# Side-chain replacements in an antibody Fv directed at human SUSD2

An arginine on a protein surface poses a double problem for a binder, because it is both a positive charge that favors water and a long, flat-ended group against which other side chains can lie. The site considered here, on human Sushi domain-containing protein 2 (SUSD2), presented two arginines in polar loops, together with a partly hydrophobic helix. All structures and effects on binding described below were computed rather than measured.

Target sequence: RLASAFGDPHFVTFDGTNFTFNGRGEYVLLEAALTDLRVQARAQPGTMSNGTETRGTGLTAVAVQEGNSDVVEVRLANRTGGLEVLLNQEVLSFTEQSWMDLKGMFLSVAAGDRVSIMLASGAGLEVSVQGPFLSVSVLLPEKFLTHTHGLLGTLNNDPTDDFTLHSGRVLPPGTSPQELFLFGANWTVHNASSL

Starting Fv: VH: QVTLVESGGGVVQPGRSLRLSCAFSGFSLSTLGVNVGWIRQAPGKGLEWVAEIAYQDEKRYNPALKSRFTISRDNSKNTLYLQMNSLRAEDTAVYFCARERYYVSSGEAFDIWGQGTTVTVSS VL: DIQMTQSPSFLSASVGDRVSITCKASQGISSYVAWYQQKPGKAPKLLIYDASTLQSGVPDRFSGSGSGTDFTLTISSLQPEDFATYYCQQLHSYPLTFGQGTKLEIK

The two are predicted to dock like this:
């Protein structure tokens, strides 16, 4: 099953719910206890050529860890306009080969602007450049058909509970714009939980 | 009923300072997902954005004014402020405070305005 | 800074007319445009946000359209209370900027 986040930032959950959340900070895209999978993203304003910021935000980095795997972060490169991949906070080079076999995951890089990550569980991420921001897709195999949590919603073939807060409370369909902002902000990553 | 009331305007000499206040009623400044700010209008001229406080108390300024103007708020008093230093004749304007709801989309706009307070900078 | 250029600066029309005011951004701003009405001595009033969404309590004779760089406010049948100055505003990037205004007067 596929979920995605792109643009400003626009989210499509695993069950197909669409929403936009202009948060600033770090957020939980996905947590799945089945494999101890954690996917986090950083949202921030885009920077104009004159140093000023866009008013809206978008994703500029994404980080993933599953169980005791290495921690991989993919982020926008400041000066080259492509992507950087960090392994346990150290930048990797793909000038000599376009792939790496890491602890608990396999990475591949295409054209410097697309990174694919395959995890031991069979979960996958694809990260690409989209304008001043990242586009992120997450693919989960069928065994994750239990409750996933985070901004990408619950994977249970029921879109009506995709706005589930950290507490377990569900915001109903037709939730007001203010309550949707509460949902997004509720999944904020605090320093102790940051990847 | 949400209302915004500006105060603190007046006539001042160039080089002096003035602090504007905007009192909010019927709405809490501590509410998540809202932006609040100041827009000014010189006599006979159009609207000019001055500054705003965005989500998580992030402050943004018109670059032409950033060195002289400071936006702040006091949530316990439900009040937004604009500190204006080193005032110049071109700062003469009606100053409006305004609210916008910063929700899941950046398409929101300033939906509630105060009636304005007049600042006149003249020698 | 993103410049917002309104056309026309001045418009004379009769009650019942259909009028349109355009606003052009100096670069792409998606749909992040608002339209405001301002009468003399009063604060601006929000009419349209997100390019085409009508603010609650605004009559449906007002409509907005456009995306990217070119935006239009349309009043389908002008009423006496619609004679005012109209401003567009981009809310895409800081600093937030307004068009120079369009004064709509009775013919």
């Amino acid at each position: 099953r596929l979920a995605s986040a792109f643009g400003d930032p626009h989210f499509v959950t695993f069950d197909g719910t669409n929403f936009t959340f202009n948060g600033r900070g770090e957020y939980v895209l996905l947590e799945a206890a089945l494999t101890d999978l954690r996917v986090q993203a950083r949202a921030q304003p885009g920077t104009m050529s004159n140093g000023t910021e866009t008013r809206g935000t978008g994703l500029t980095a994404v980080a993933v860890q599953e169980g005791n795997s290495d921690v991989v972060e993919v982020r926008l490169a400041n000066r080259t306009g492509g992507l950087e991949v960090l392994l346990n906070q150290e930048v990797l080079s793909f000038t000599e080969q376009s792939w790496m076999d890491l602890k608990g995951m396999f990475l591949s890089v295409a054209a410097g602007d697309r990174v694919s990550i395959m995890l031991a569980s069979g979960a996958g991420l694809e990260v690409s450049v989209q304008g001043p921001f990242l586009s992120v897709s997450v693919l989960l195999p069928e065994k994750f058909l239990t409750h996933t949590h985070g901004l990408l919603g619950t994977l249970n073939n029921d879109p009506t509970d995709d706005f589930t807060l950290h507490s377990g409370r569900v915001l109903p369909p037709g939730t007001s714009p203010q309550e949707l902002f509460l949902f997004g902000a509720n999944w904020t990553v605090h320093n102790a939980s940051s990847l | 009923q949400v209302t915004l009331v500006e105060s603190g305007g007046g006539v001042v000499q160039p080089g002096r300072s003035l602090r504007l206040s905007c009192a909010f009623s019927g709405f809490s400044l501590s509410t998540l997902g809202v932006n609040v700010g100041w827009i000014r209008q010189a006599p006979g001229k159009g609207l000019e954005w001055v500054a705003e406080i965005a989500y998580q108390d992030e402050k943004r300024y018109n670059p032409a004014l950033k060195s002289r103007f400071t936006i702040s708020r006091d949530n316990s008093k439900n009040t937004l402020y604009l500190q204006m230093n080193s005032l110049r004749a071109e700062d003469t304007a009606v100053y409006f405070c305004a609210r916008e709801r910063y929700y899941v989309s950046s398409g929101e706009a300033f939906d509630i305005w105060g009636q304005g307070t007049t600042v006149t900078v003249s020698s | 800074d993103i410049q917002m250029t309104q056309s026309p600066s001045f418009l004379s029309a009769s009650v019942g007319d259909r009028v349109s005011i355009t606003c052009k951004a100096s670069q792409g701003i998606s749909s992040y445009v608002a339209w405001y009405q301002q009468k003399p001595g009063k604060a601006p009033k929000l009419l349209i946000y997100d390019a085409s969404t009508l603010q609650s309590g605004v009559p449906d004779r007002f409509s907005g359209s456009g995306s990217g760089t070119d935006f239009t406010l349309t009043i389908s049948s002008l009423q006496p209370e619609d004679f005012a100055t109209y401003y567009c505003q981009q809310l895409h990037s800081y600093p937030l900027t307004f068009g120079q205004g369009t004064k709509l007067e009775i013919k």

Residues are numbered sequentially along each chain, not by an antibody scheme. Binder residues carry the prefix HC (heavy chain) or LC (light chain), and unprefixed residues belong to SUSD2. Each design was made from, and compared with, the best one so far, called the baseline.

## HC Y102->N, HC V104->N and LC H92->A

In the starting Fv, HC Y102 of CDR-H3 lay against N22 and F181 and hydrogen-bonded to the N22 backbone. HC V104 touched T20 and L180, while LC H92 bonded to R55 backbone to backbone. With all three replaced, the design was predicted to bind more weakly. It could not be placed reliably on the target, so its contacts were unknown. Loss of nonpolar surface was a plausible cause, but no single replacement could be blamed.

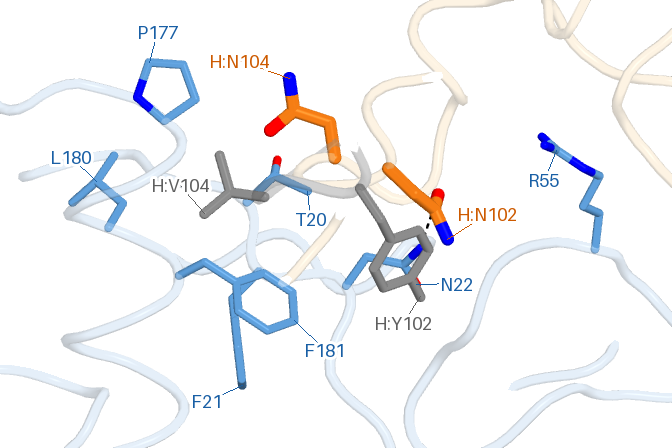
HC Y102->N and HC V104->N near T20, N22, L180 and F181, with old side chains in gray, new ones in orange and target residues in blue. Each close-up shows one of several predicted models, with close polar atoms joined by dashes; a bond that most other predictions lack is treated as absent in the text.

## HC N35->W, HC E100->W and LC L91->E

These positions surrounded R55: HC N35 grazed it, HC E100 formed a salt bridge with it, and LC L91 rested against it. Predicted binding was essentially unchanged, and the starting Fv remained the baseline. Both tryptophans lay against R55 and LC E91 supplied a salt bridge, while HC Y102 lost contact with N22. The relocated charge and new packing may have roughly offset what was lost.

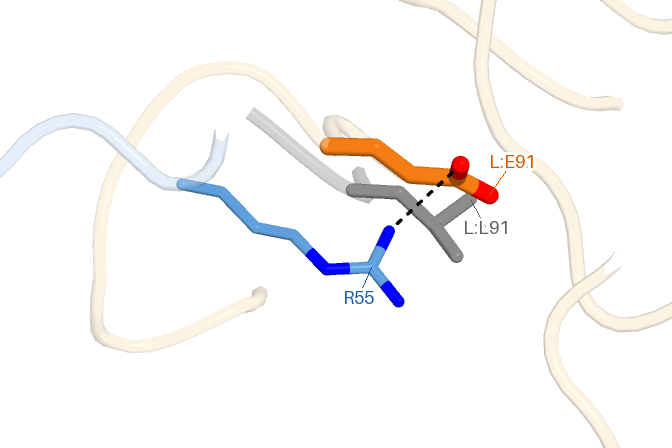
LC L91->E beside target R55.

## HC Y103->M and HC V104->N

In CDR-H3, HC Y103 had touched P177, and HC V104 had met T20 and L180. The double replacement came out about level in the prediction and was not retained. HC M103 extended across P177, Q178, L180 and F181, whereas HC N104 kept only T20. Broader coverage of the helix by methionine may have compensated for the missing valine.

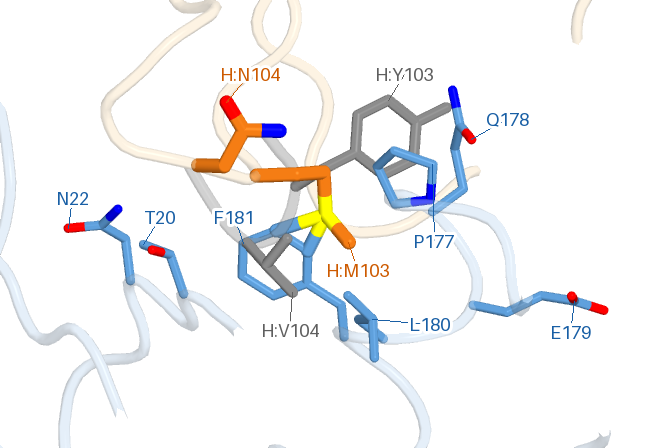
HC Y103->M and HC V104->N with target T20 and residues P177 to F181.

## HC V34->Y, HC N35->D and HC E100->D

HC V34 had no consistent target contact, HC N35 only brushed R55, and HC E100 was ion-paired with that arginine. The combination was computed to be favorable and became the baseline. HC D35 formed salt bridges with R24 and R55, HC D100 preserved the pairing with R55, and HC Y34 just reached Q178. HC Y102 also settled against both arginines, although HC E58 lost R24. A carboxylate between the positive charges offered a likely explanation, but the three contributions were not separated.

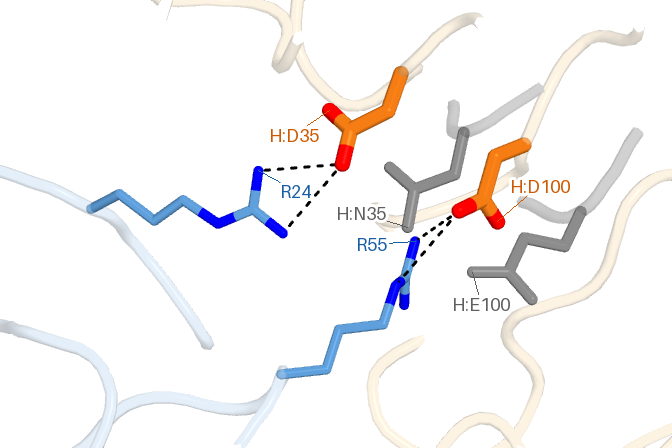
HC N35->D and HC E100->D with target R24 and R55.

## HC A54->S

HC A54 in CDR-H2 made only glancing contact with R24. Serine left predicted binding about where it was, and alanine was kept. HC S54 likewise scarcely reached the arginine, suggesting that a hydroxyl on so short a side chain added little.

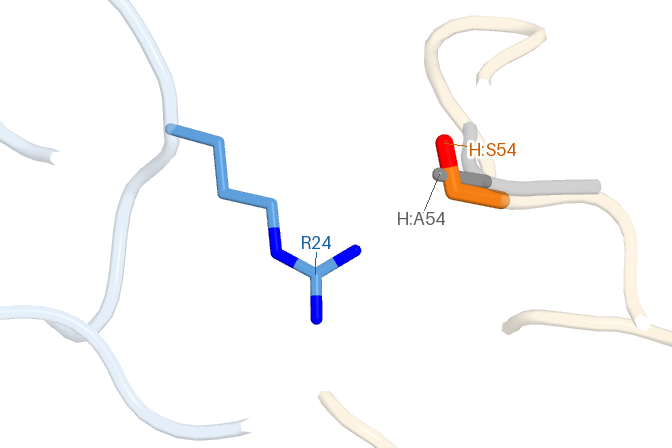
HC A54->S beside target R24.

## HC Y103->N

In this baseline, HC Y103 covered P177, Q178 and F181. Asparagine came out slightly behind in the prediction. HC N103 left the helix to contact and hydrogen-bond with N22, and the salt bridges of HC D35 and HC E52 were lost. New contacts between CDR-H1 and Q178 may have softened the cost of removing the ring.

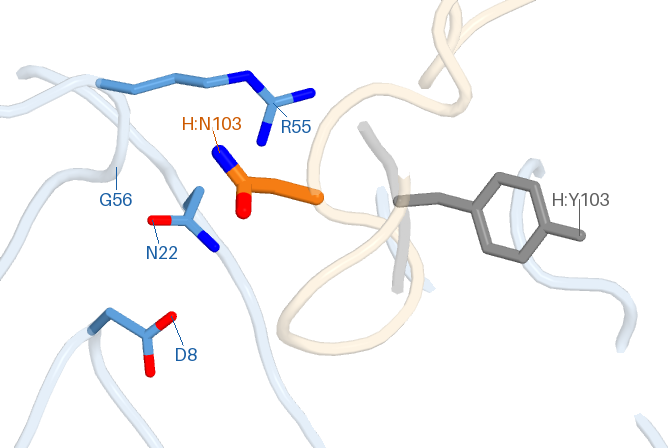
HC Y103->N near target D8, N22, R55 and G56, with the previous binder superimposed on the new pose.

## HC A54->W

The methyl group of HC A54, at the fringe of R24, was exchanged for an indole. This design was predicted to bind far more tightly and became the baseline. HC W54 lay against R24 and P45, and neighboring HC Y55 also gained contact with R24. The large ring probably filled space that neither alanine nor serine could reach, and an electron-rich aromatic face is generally a good partner for arginine.

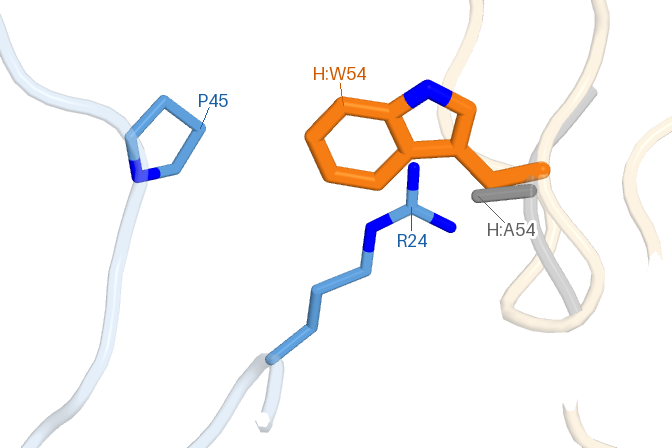
HC A54->W with target R24 and P45.

## LC S93->N

LC S93 in CDR-L3 skimmed E53, T54 and R55. Predicted binding was reduced with asparagine, so serine stayed. LC N93 hydrogen-bonded to T52 and rested on T54, while HC W54 lost contact with P45. The local gains did not explain the result, although a new hydrogen bond need not repay the cost of removing an amide from water.

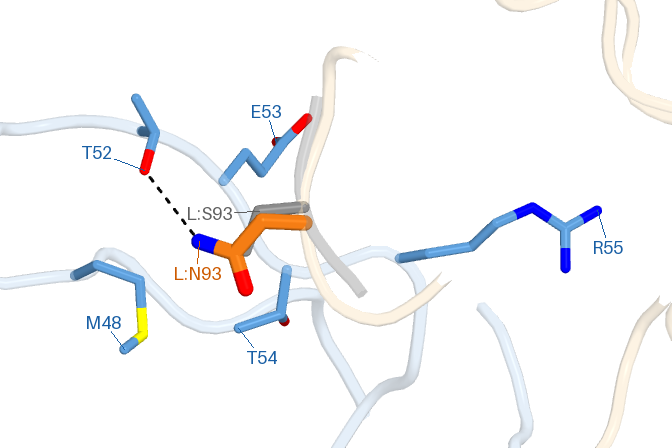
LC S93->N alongside target M48 and residues T52 to R55.

## HC E108->S

HC E108 in CDR-H3 lay along R55 and formed a salt bridge with it. Shortening it to serine was computed to be roughly neutral, and the baseline stood. HC S108 made a backbone hydrogen bond with R55, while HC D35 and HC E52 lost their pairing with that arginine and HC L32 gained F181 and A185. The charge at this position therefore appeared dispensable.

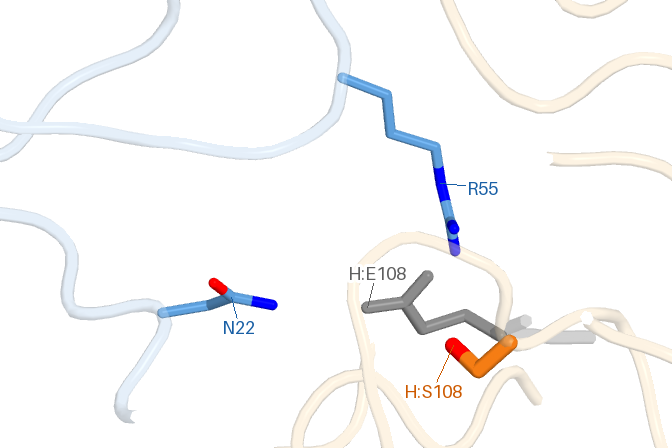
HC E108->S near target N22 and R55.

## HC D35->E

HC D35, which bridged R24 and R55, was lengthened by a methylene group. The replacement was computed to be unfavorable. HC E35 still paired with both arginines, but HC W54 lost P45, and HC Y55 and HC Q56 lost contacts with R24. Since the charge was the same, the longer acid may have disturbed the fit of CDR-H2.

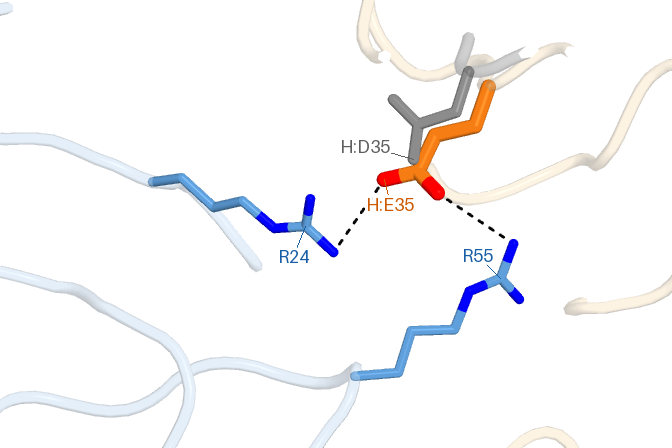
HC D35->E with target R24 and R55.

## HC E108->W

HC E108, still lying against R55 and ion-paired with it, was replaced by tryptophan. Predicted binding was improved, and the replacement was carried forward. HC W108 covered R55 and G56, HC R101 gained a backbone hydrogen bond with R55, and LC L91 came against the same arginine, although HC D35 lost its salt bridge there. With HC E52 and HC D100 still supplying negative charge, an aromatic surface probably served R55 better than another acid.

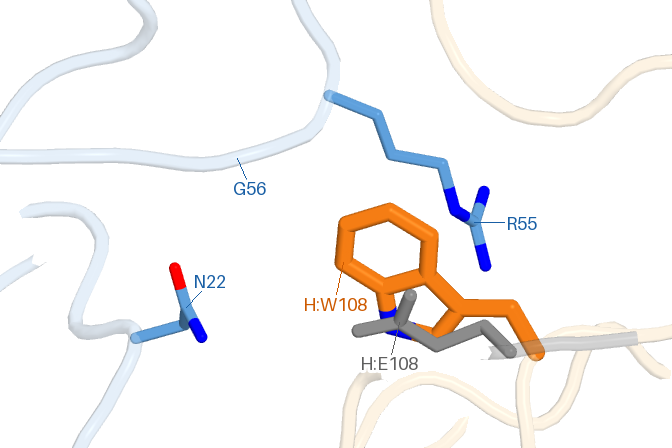
HC E108->W with target N22, R55 and G56.

## HC Y103->L

The ring of HC Y103, resting on P177, Q178 and F181, gave way to a branched aliphatic group. The design was predicted to bind more weakly and was set aside. HC L103 touched the same residues, while HC L32 lost L182, so the contacts gave little explanation. Leucine may have matched the helix less closely than a flat tyrosine or a flexible methionine.

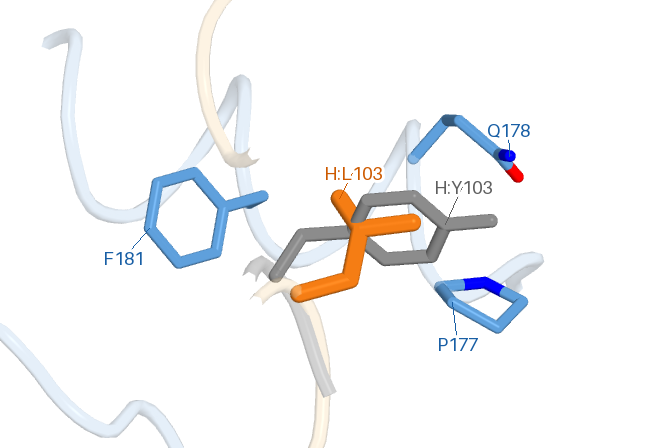
HC Y103->L against target P177, Q178 and F181.

## HC R60->Y

HC R60 in CDR-H2 lay against E53 and formed a salt bridge with it. Tyrosine came out behind in the prediction, and arginine was retained. HC Y60 instead contacted and hydrogen-bonded to R24, which lost its salt bridge with HC D35 and its backbone bond with HC Q56. The replacement seemingly gave up a useful charge pair while competing for an arginine that already had partners.

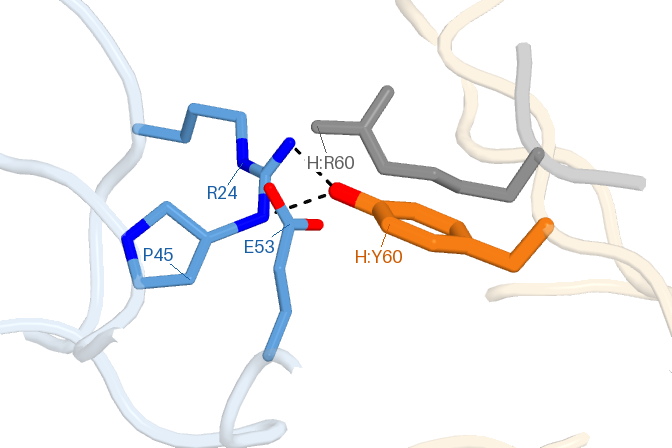
HC R60->Y with target R24, P45 and E53.

## HC W108->Y

HC W108, which covered R55 and G56, was exchanged for the smaller tyrosine. The prediction showed no appreciable difference, so tryptophan remained. HC Y108 stayed against R55 and added a hydrogen bond to N22. Either ring apparently provided cover for the arginine that glutamate and serine had not matched.

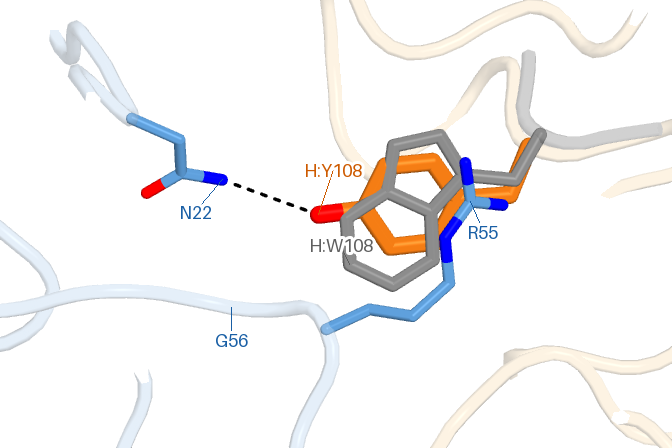
HC W108->Y near target N22, R55 and G56.

## The final design and the preferences of the site

The best design carried HC V34->Y, HC N35->D, HC A54->W, HC E100->D and HC E108->W, with the light chain unaltered. It was predicted to bind far more tightly than the starting Fv, and its interface was modelled with confidence.

Final Fv: VH: QVTLVESGGGVVQPGRSLRLSCAFSGFSLSTLGYDVGWIRQAPGKGLEWVAEIWYQDEKRYNPALKSRFTISRDNSKNTLYLQMNSLRAEDTAVYFCARDRYYVSSGWAFDIWGQGTTVTVSS VL: DIQMTQSPSFLSASVGDRVSITCKASQGISSYVAWYQQKPGKAPKLLIYDASTLQSGVPDRFSGSGSGTDFTLTISSLQPEDFATYYCQQLHSYPLTFGQGTKLEIK

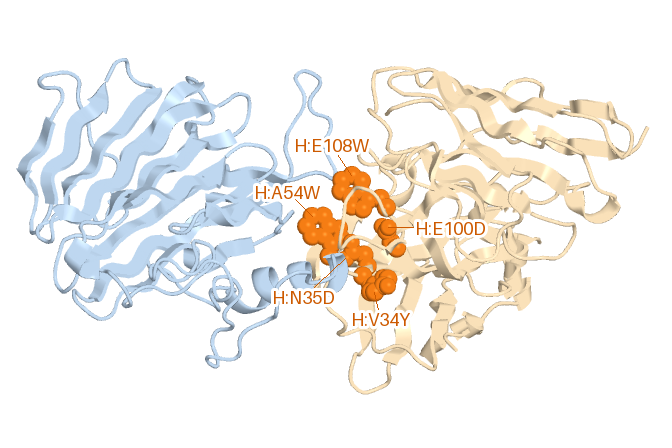
The final complex, with SUSD2 in pale blue, the Fv in pale orange and side chains that differ from the start as orange spheres.

The predictions favored surrounding each target arginine with both acidic and aromatic side chains. In the final model, R24 paired with HC D35, hydrogen-bonded to HC Q56 and lay against HC W54, whose introduction gave the largest predicted gain. R55 paired with HC E52 and HC D100 and was covered by HC W108, where tyrosine served about equally well. HC Y102 linked both arginines with N22 and F181. Aspartates at HC positions 35 and 100 were favored as part of a set that included HC Y34.

Around this center, the predictions favored tyrosine at HC position 103 against the helix and a positive side chain at HC position 60 opposite E53. HC L32, HC Y55 and HC V104 added nonpolar contact with the helix, while LC H92 and LC Y94 held the backbone of R55 and E53. The computed results argued against a small residue at HC position 54, glutamate at HC position 35, asparagine at LC position 93, and leucine or, more mildly, asparagine at HC position 103. Added hydrogen bonds alone were a poor guide to predicted binding, which appeared to depend more on well-placed charges and close aromatic packing.